The target was the Immunity protein 30 domain-containing protein from Ralstonia.

Target sequence: MRWRLAYGMRVASIDKMASISKCGRNCKSLFDKTRTPFPASLRSNEMTTGNLEILLEKLRKAVTEEASVAAIDAALFSLSSYHSPQSIEVMLGLLDDSFDADEGMFSLIHAAEAFDDSVYVEHMLVALPSLKNKAPKWSSIIMMRAINNQTTRDALVKAVRAAGPEVKQAVMWLCEKINQRSVEFVSKTLPVMLAAK

Starting minibinder: SSPDFDDDDRELVEKFIEYLDTGEKEALERAKAKYEEFAAKHGNDPKAPNGARHIKLIKDLKPLLAMEPEEMLIAFAKVIAKIGD

Structure prediction before any mutation:
Amino acid sequence: MRWRLAYGMRVASIDKMASISKCGRNCKSLFDKTRTPFPASLRSNEMTTGNLEILLEKLRKAVTEEASVAAIDAALFSLSSYHSPQSIEVMLGLLDDSFDADEGMFSLIHAAEAFDDSVYVEHMLVALPSLKNKAPKWSSIIMMRAINNQTTRDALVKAVRAAGPEVKQAVMWLCEKINQRSVEFVSKTLPVMLAAK
Amino acid sequence: SSPDFDDDDRELVEKFIEYLDTGEKEALERAKAKYEEFAAKHGNDPKAPNGARHIKLIKDLKPLLAMEPEEMLIAFAKVIAKIGD
């Protein structure tokens, strides 16, 4: 049982949390089971944009006002049928180092990681310069998770090589923080650090 | 990437990363061979394009060649973080 590990007290468990299986293709059973029978054309239609914003606001309130894992999961269930990449930056932007229940934060991470690797890392990198300042613990965790999975790490290296200076600086800063705490990750952070040069 | 971090720098660094990733004796020998090639090519020309940085990289990597893999890993990460400073 892991519900109390990140447990609001310590950062020392970050390495263990980062080793939790990446939820990309392996998490599809969670989203596949919760997916509503929406016609595929609705996901790409502008007429659904207002509904997406309503559901994203429901997710924001679930994190910031209700502070409830059940509310977060319910909001993510409602969002699952849209499969909109724009949701990734909102999900990651709601990560909060002060949130009591790590399960709620992992729900956000798993939902974001359910997208294809190239889509996920693109939006993760956009969020990262701000997120590393607002939620350094969760920023480290999502970086470690991306680095620990070979397919995601390869996509990350390509995206970082093409990124602008602000993103590269954020990536380098996080890799150095990870290396300071978890020497066993250095062999995996090195290719990412090289891409950030 | 950085304008100062050229293809020769990248290739050298990548050979060390290959060794650090695999731990294989052959990969270490390839990294050492690439280091010697790089040092021969760049070690005596500080006024060439990137010359000072090439010489700095040679100096920074030299002590790593004798390190055990765990110590080399930490030292190498510090070298990468400071390239181009």

All structures here were computed rather than measured, so every effect on binding is a prediction.

The first design was S1W+I74W. The binder's Ser1, in the N-terminal loop, had only grazed target Lys168, while Ile74 in helix 4 had rested against target Val183. Honestly, the mutant looked like a big step backward for predicted binding. It could not be placed on the target with any confidence. Tryptophan may have been too bulky beside Val183, but the two mutations were not tested separately.

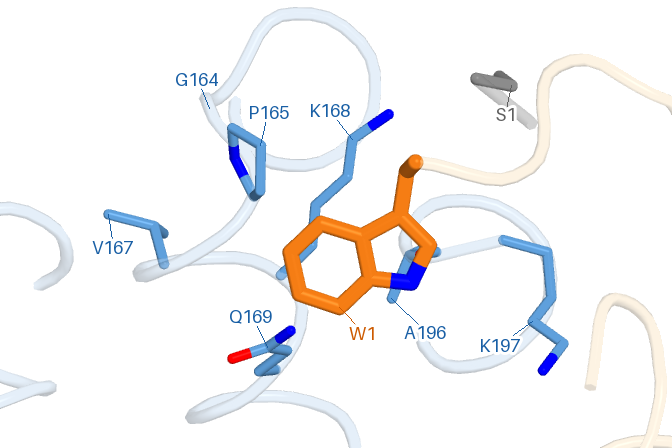
S1W, with the variant laid onto the earlier pose, showing the old side chain in gray, the new one in orange and target residues including Pro165, Lys168 and Lys197 in blue. Here and below, any dashes link polar atoms that lie close in one sampled model; a bond that most other predictions lack is treated as absent in the text.

V13L changed a valine in binder helix 1 that sat against target Leu194. The variant's predicted engagement with the target intensified greatly, and it became the working design. Leu13 still met Leu194, and its extra carbon probably gave a closer hydrophobic fit. The surroundings shifted too: binder Leu20 now reached target Leu190 and binder Ile80 reached Leu194, while binder Glu14 and Ala81 eased away from target Leu194 and Glu176, respectively.

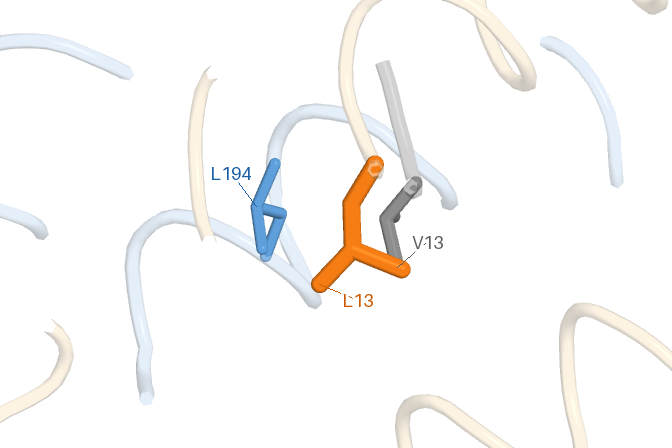
V13L beside target Leu194.

R10Q+E14V altered two charged residues in helix 1. Binder Arg10 had lain against target Arg161, despite their like charges, and hydrogen-bonded to the backbone of target Leu194 and Lys197. Binder Glu14 had only brushed Arg161 and Leu194. After these mutations, the binder was predicted to bind much more loosely. Gln10 and Val14 made just glancing contact with Leu194. Losing the arginine's backbone hydrogen bonds probably cost more than any relief from charge repulsion was worth.

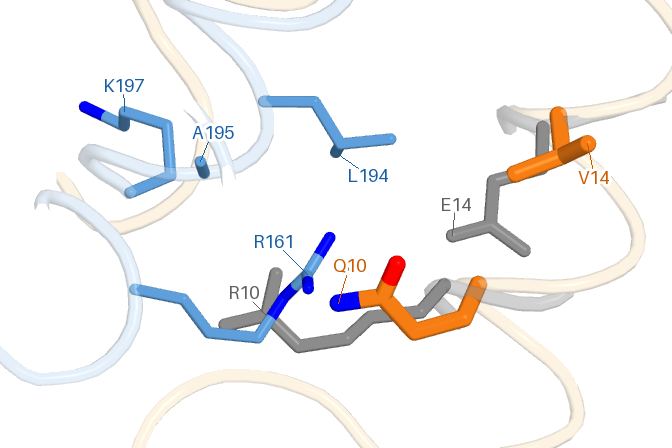
R10Q+E14V with target Arg161, Leu194, Ala195 and Lys197.

R10E+L13H reversed the charge of that hydrogen-bonding arginine and put histidine in place of the leucine touching target Leu194. The pair seemed to hurt predicted binding badly, and no reliable pose emerged. Glutamate might look like a natural partner for target Arg161, but it cannot donate hydrogen bonds to backbone carbonyls as arginine does. A polar histidine may also have been a poor neighbor for Leu194.

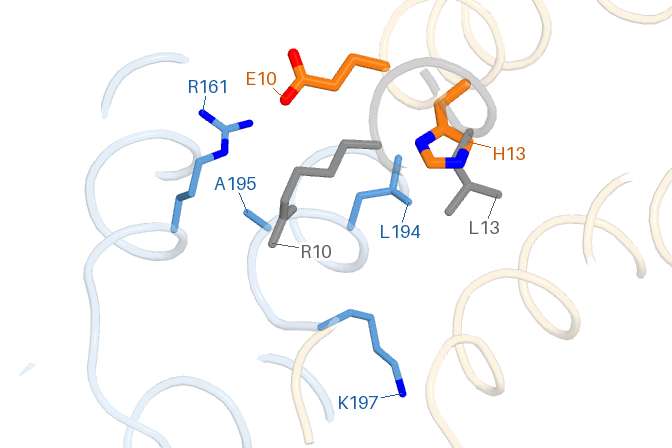
R10E+L13H with target Arg161, Leu194, Ala195 and Lys197.

L73W+F76G fell in binder helix 4, where Leu73 had leaned on target Val186 and Ser187, and Phe76 on target Leu190. This mutant looked like a major setback in the predictions. Its position on the target was left uncertain. Glycine would remove the side chain covering Leu190 and could destabilize the helix, though the tryptophan may have contributed as well.

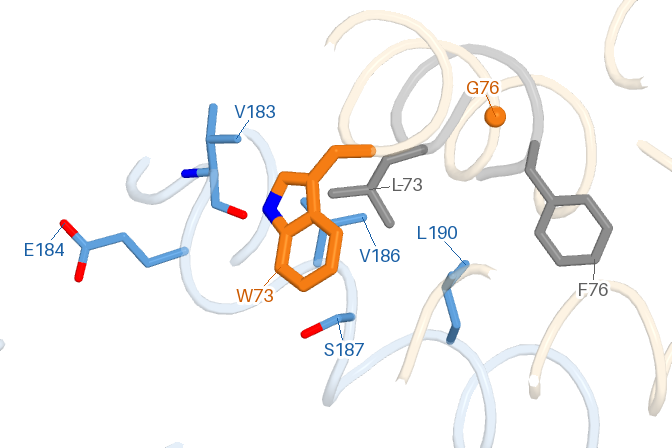
L73W+F76G, laid onto the earlier pose, near target Val186, Ser187 and Leu190.

A77V+A81K enlarged two alanines in helix 4. Binder Ala77 had lightly touched target Asn179, Val186, Leu190 and Met193, and binder Ala81 had made a backbone hydrogen bond to target Lys197. The variant's modeled engagement faded. Lys81 kept that bond and added a salt bridge to target Glu176, but Val77 gained no firm contact. Binder Leu20 and Leu73 also lost their packing with target Leu190 and Ser187, respectively. The new charge pair apparently did not make up for a poorer fit.

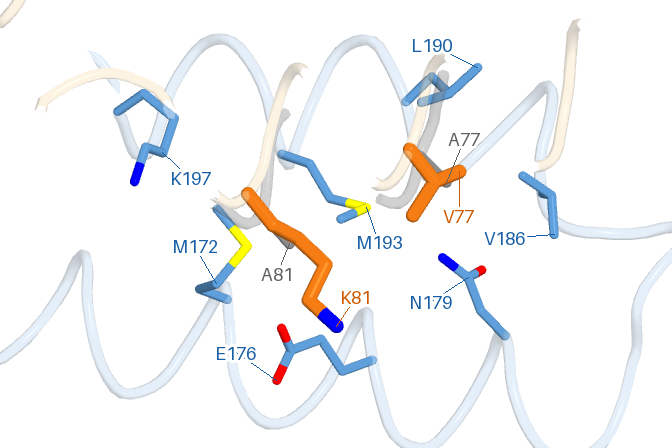
A77V+A81K with target residues including Glu176, Leu190, Met193 and Lys197.

L13W+E14Q replaced the binder leucine that met target Leu194 and the glutamate that skimmed target Arg161 and Leu194. Afterward, the binder was expected to hold on far more loosely. There was no trustworthy pose to inspect. Since Glu14 had done so little at the interface, a reasonable guess is that tryptophan overfilled a space suited to leucine.

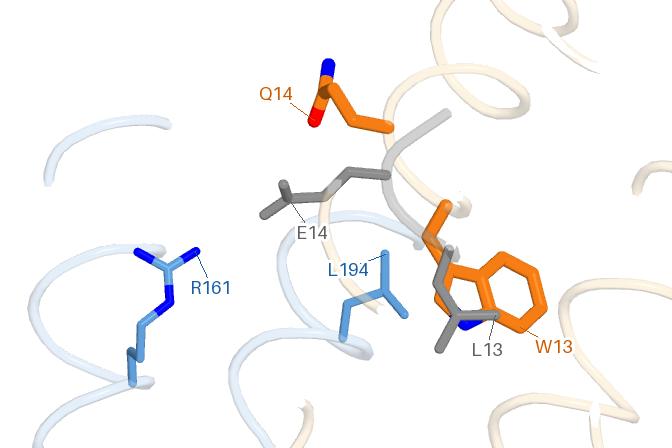
L13W+E14Q with target Arg161 and Leu194.

R10Q+F76I removed the binder arginine that bonded to the backbone of target Leu194 and Lys197, along with the aromatic ring against target Leu190. The combination seemed to hurt computed binding. Ile76 still contacted Leu190, but Gln10 lacked the hydrogen bonds, and binder Leu20 and Ile80 slipped off target Leu190 and Leu194. The drop was smaller than with R10Q+E14V, although both designs were consistent with a need for arginine at position 10.

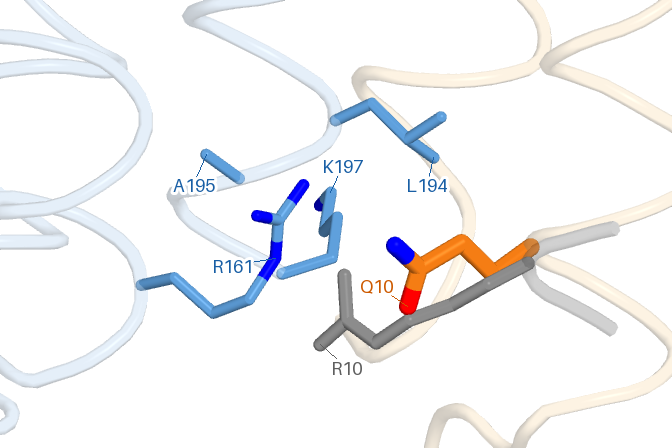
R10Q with target Arg161, Leu194, Ala195 and Lys197.

L20V shortened a side chain in binder helix 1 that had been nestled against target Leu190. Honestly, the mutant looked like a large step backward for predicted affinity. Val20 hardly reached Leu190, and renewed contact between binder Ala81 and target Glu176 did not compensate. In this version of the interface, position 20 seemed to need leucine's length.

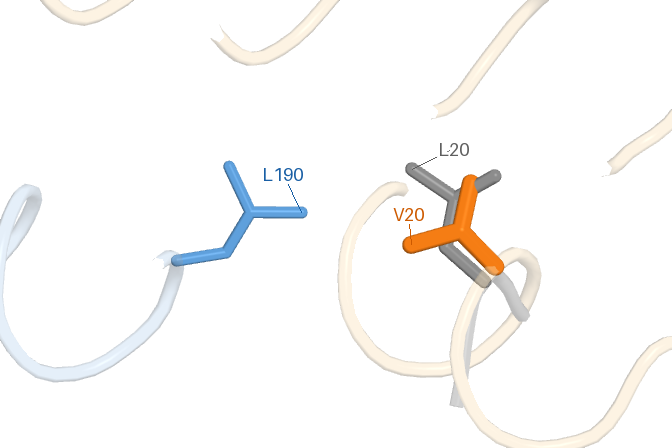
L20V beside target Leu190.

F76K+I80Y changed two hydrophobic residues in helix 4. Binder Phe76 had covered target Leu190, and binder Ile80 had lain across target Met193 and Leu194. The variant's predicted engagement faded sharply, with no dependable placement on the target. Burying a lysine against leucine is usually costly, and tyrosine may have been too large for the isoleucine's space. Either could explain the result.

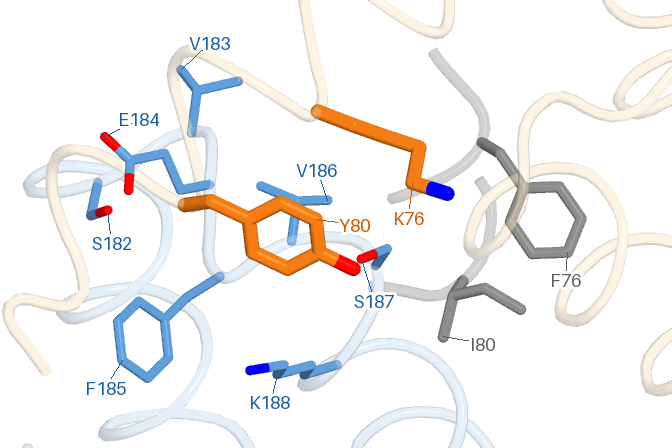
F76K+I80Y, laid onto the earlier pose, with target residues including Val183, Val186 and Ser187.

L73G stripped away the binder side chain that touched target Val186 and Ser187. After L73G, the binder was predicted to bind about as before, so the working design still carried only V13L. Gly73 retained just a faint contact with Val186. Leu73 apparently contributed little overall, a reminder that a residue can sit in an interface without being important to it.

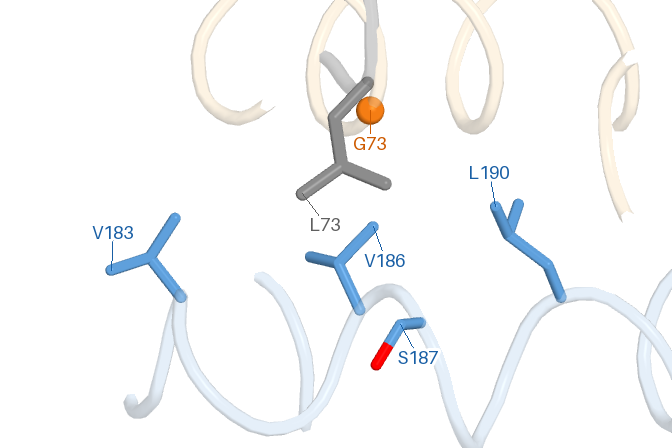
L73G with target Val183, Val186, Ser187 and Leu190.

L73W+F76V enlarged the binder residue facing target Val186 and Ser187 and shrank the one facing target Leu190. That trade seemed to hurt modeled binding. Trp73 touched all three target residues, and Val76 stayed on Leu190. Binder Asp4 and Asp7 even formed salt bridges with target Lys197 and Arg161, while binder Leu20 lost its packing with Leu190. The contacts did not clearly explain the decline. It was milder than with L73W+F76G, which suggested that a hydrophobic side chain at position 76 was worth having.

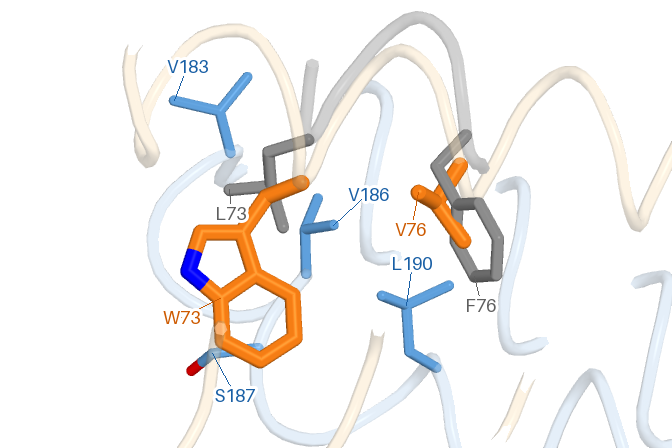
L73W+F76V with target Val183, Val186, Ser187 and Leu190.

L73F+A81G replaced the same binder leucine beside target Val186 and Ser187, together with the alanine whose backbone bonded to target Lys197. The mutant looked like a long step backward in the predictions, and its binding mode was unresolved. Glycine can still make a backbone hydrogen bond, but its flexibility may have frayed the end of helix 4. An aromatic ring at position 73 may also have crowded the interface.

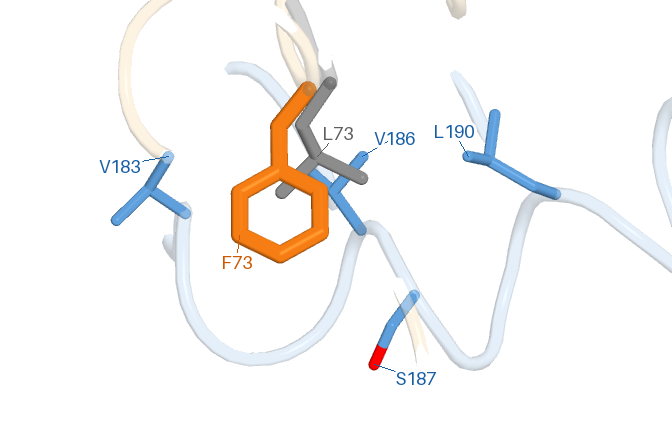
L73F with target Val183, Val186, Ser187 and Leu190.

L73G+F76L removed the binder side chain against target Val186 and Ser187 and swapped the phenylalanine on target Leu190 for leucine. The variant's computed engagement intensified greatly, and both mutations joined V13L in the working design. Leu76 kept the Leu190 contact, while Gly73 only skimmed Val186 and Leu190. Binder Ala77 settled against target Met193, and binder Leu20 drew back from Leu190. Because L73G alone had been neutral, the gain pointed to F76L, possibly helped by the room glycine left. Less bulk on this face may have let helix 4 seat more closely.

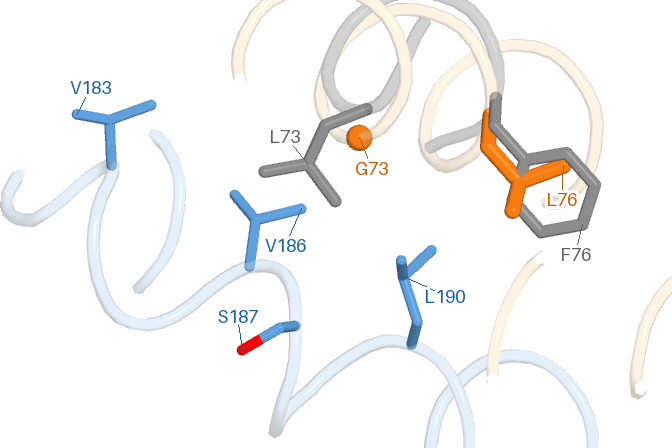
L73G+F76L with target Val183, Val186, Ser187 and Leu190.

D4E+F5D altered the binder's N-terminal loop, where Asp4 had grazed target Lys197 and Phe5 had rested on target Leu194 and Lys197. After these mutations, predicted binding was about the same, and neither was kept. Neither new residue held a lasting contact with the target, and binder Arg10 shifted its packing from target Arg161 to Leu194. That shift may have compensated, or the phenylalanine may simply have added little.

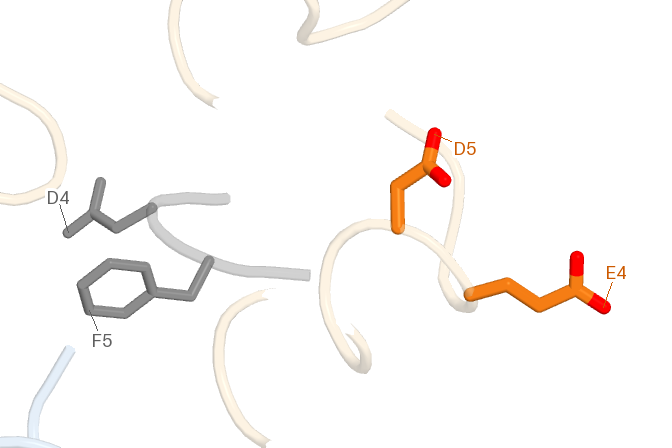
D4E+F5D, with the old binder laid onto the new pose and no target residue close enough to draw.

F5V+L20V trimmed the binder phenylalanine lying on target Leu194 and Lys197, plus binder Leu20, which by now only brushed target Ser187 and Leu190. The pair seemed to help predicted binding and entered the working design. Val5 preserved both loop contacts, and Val20 fitted against Ser187 and Leu190. L20V had been very harmful earlier, so the changes in helix 4 may have altered what fitted at position 20. Neither mutation was tested alone in this background, however, so the credit could not be divided.

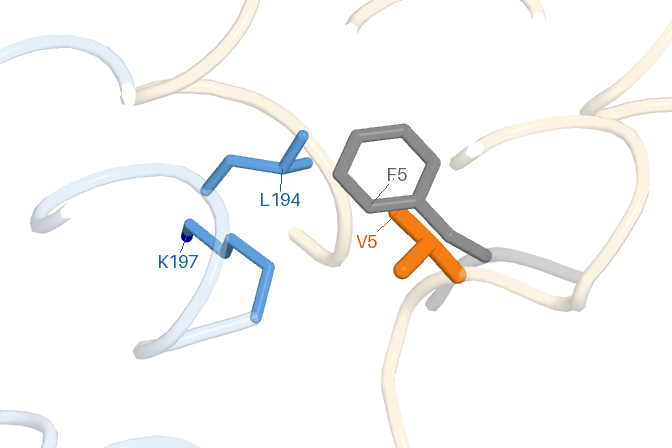
F5V beside target Leu194 and Lys197.

V20I+H42F lengthened the binder valine against target Ser187 and Leu190 and replaced a helix 2 histidine that had no persistent target contact. Honestly, the mutant looked like a wash in the predictions, and it was not carried forward. Ile20 touched the same residues, and Phe42 stayed out of the interface. Binder Asp4 and Val5 gained backbone-to-backbone hydrogen bonds with target Lys197, but Val5 lost its packing with target Leu194, so the effects may have canceled.

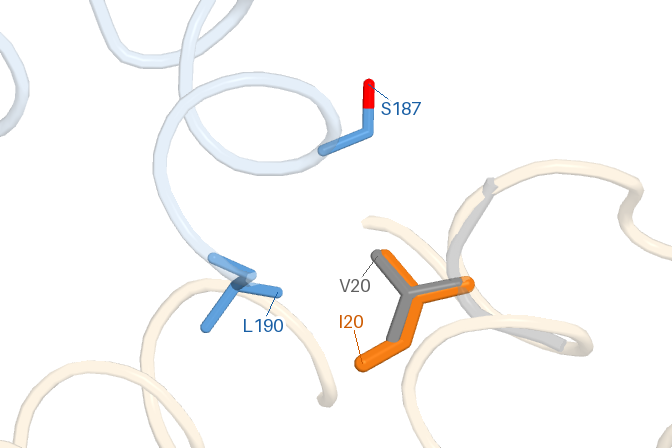
V20I beside target Ser187 and Leu190.

The best design overall was F5V+V13L+L20V+L73G+F76L. It was predicted to bind far better than the starting minibinder, and its interface was modeled with confidence.

Final sequence: SSPDVDDDDRELLEKFIEYVDTGEKEALERAKAKYEEFAAKHGNDPKAPNGARHIKLIKDLKPLLAMEPEEMGIALAKVIAKIGD

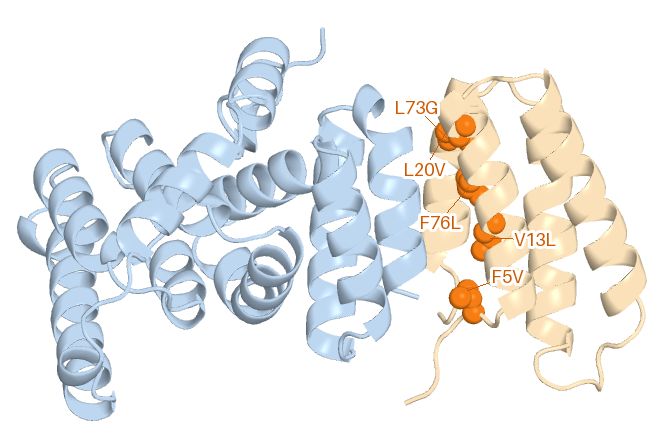
The final complex, with the target in pale blue, the binder in pale orange and the side chains that differ from the start as orange spheres.

Taken together, the predictions favored medium-sized aliphatic side chains over the target's Leu190, Met193 and Leu194. On binder helix 1, that meant Leu13 against Leu194 and Ile17 across target Leu190, Pro191 and Leu194. Valine or isoleucine suited position 20 once helix 4 had been slimmed, whereas leucine had been preferred before. On binder helix 4, Leu76 covered Leu190, Ala77 and Ile80 met Met193, Ile74 met target Val183, and position 73 needed no side chain. Valine served in the loop at binder position 5, though contact there seemed dispensable.

Among the polar contacts, the predictions favored keeping binder Arg10 and its hydrogen bonds to the target backbone, even next to target Arg161. Every design that replaced it fared worse, although each carried a second mutation. The final model also had a salt bridge from binder Asp7 to Arg161, and hydrogen bonds from the backbones of binder Ala81 and Ile83 to target Lys197.

The predictions went against designs with aromatic residues at binder positions 13, 73, 74 or 80, with glycine or lysine at 76, or with the alanines at 77 and 81 replaced, though all of that evidence came from paired mutations. Added salt bridges did not rescue the designs that gained them, and a close hydrophobic fit appeared to matter more.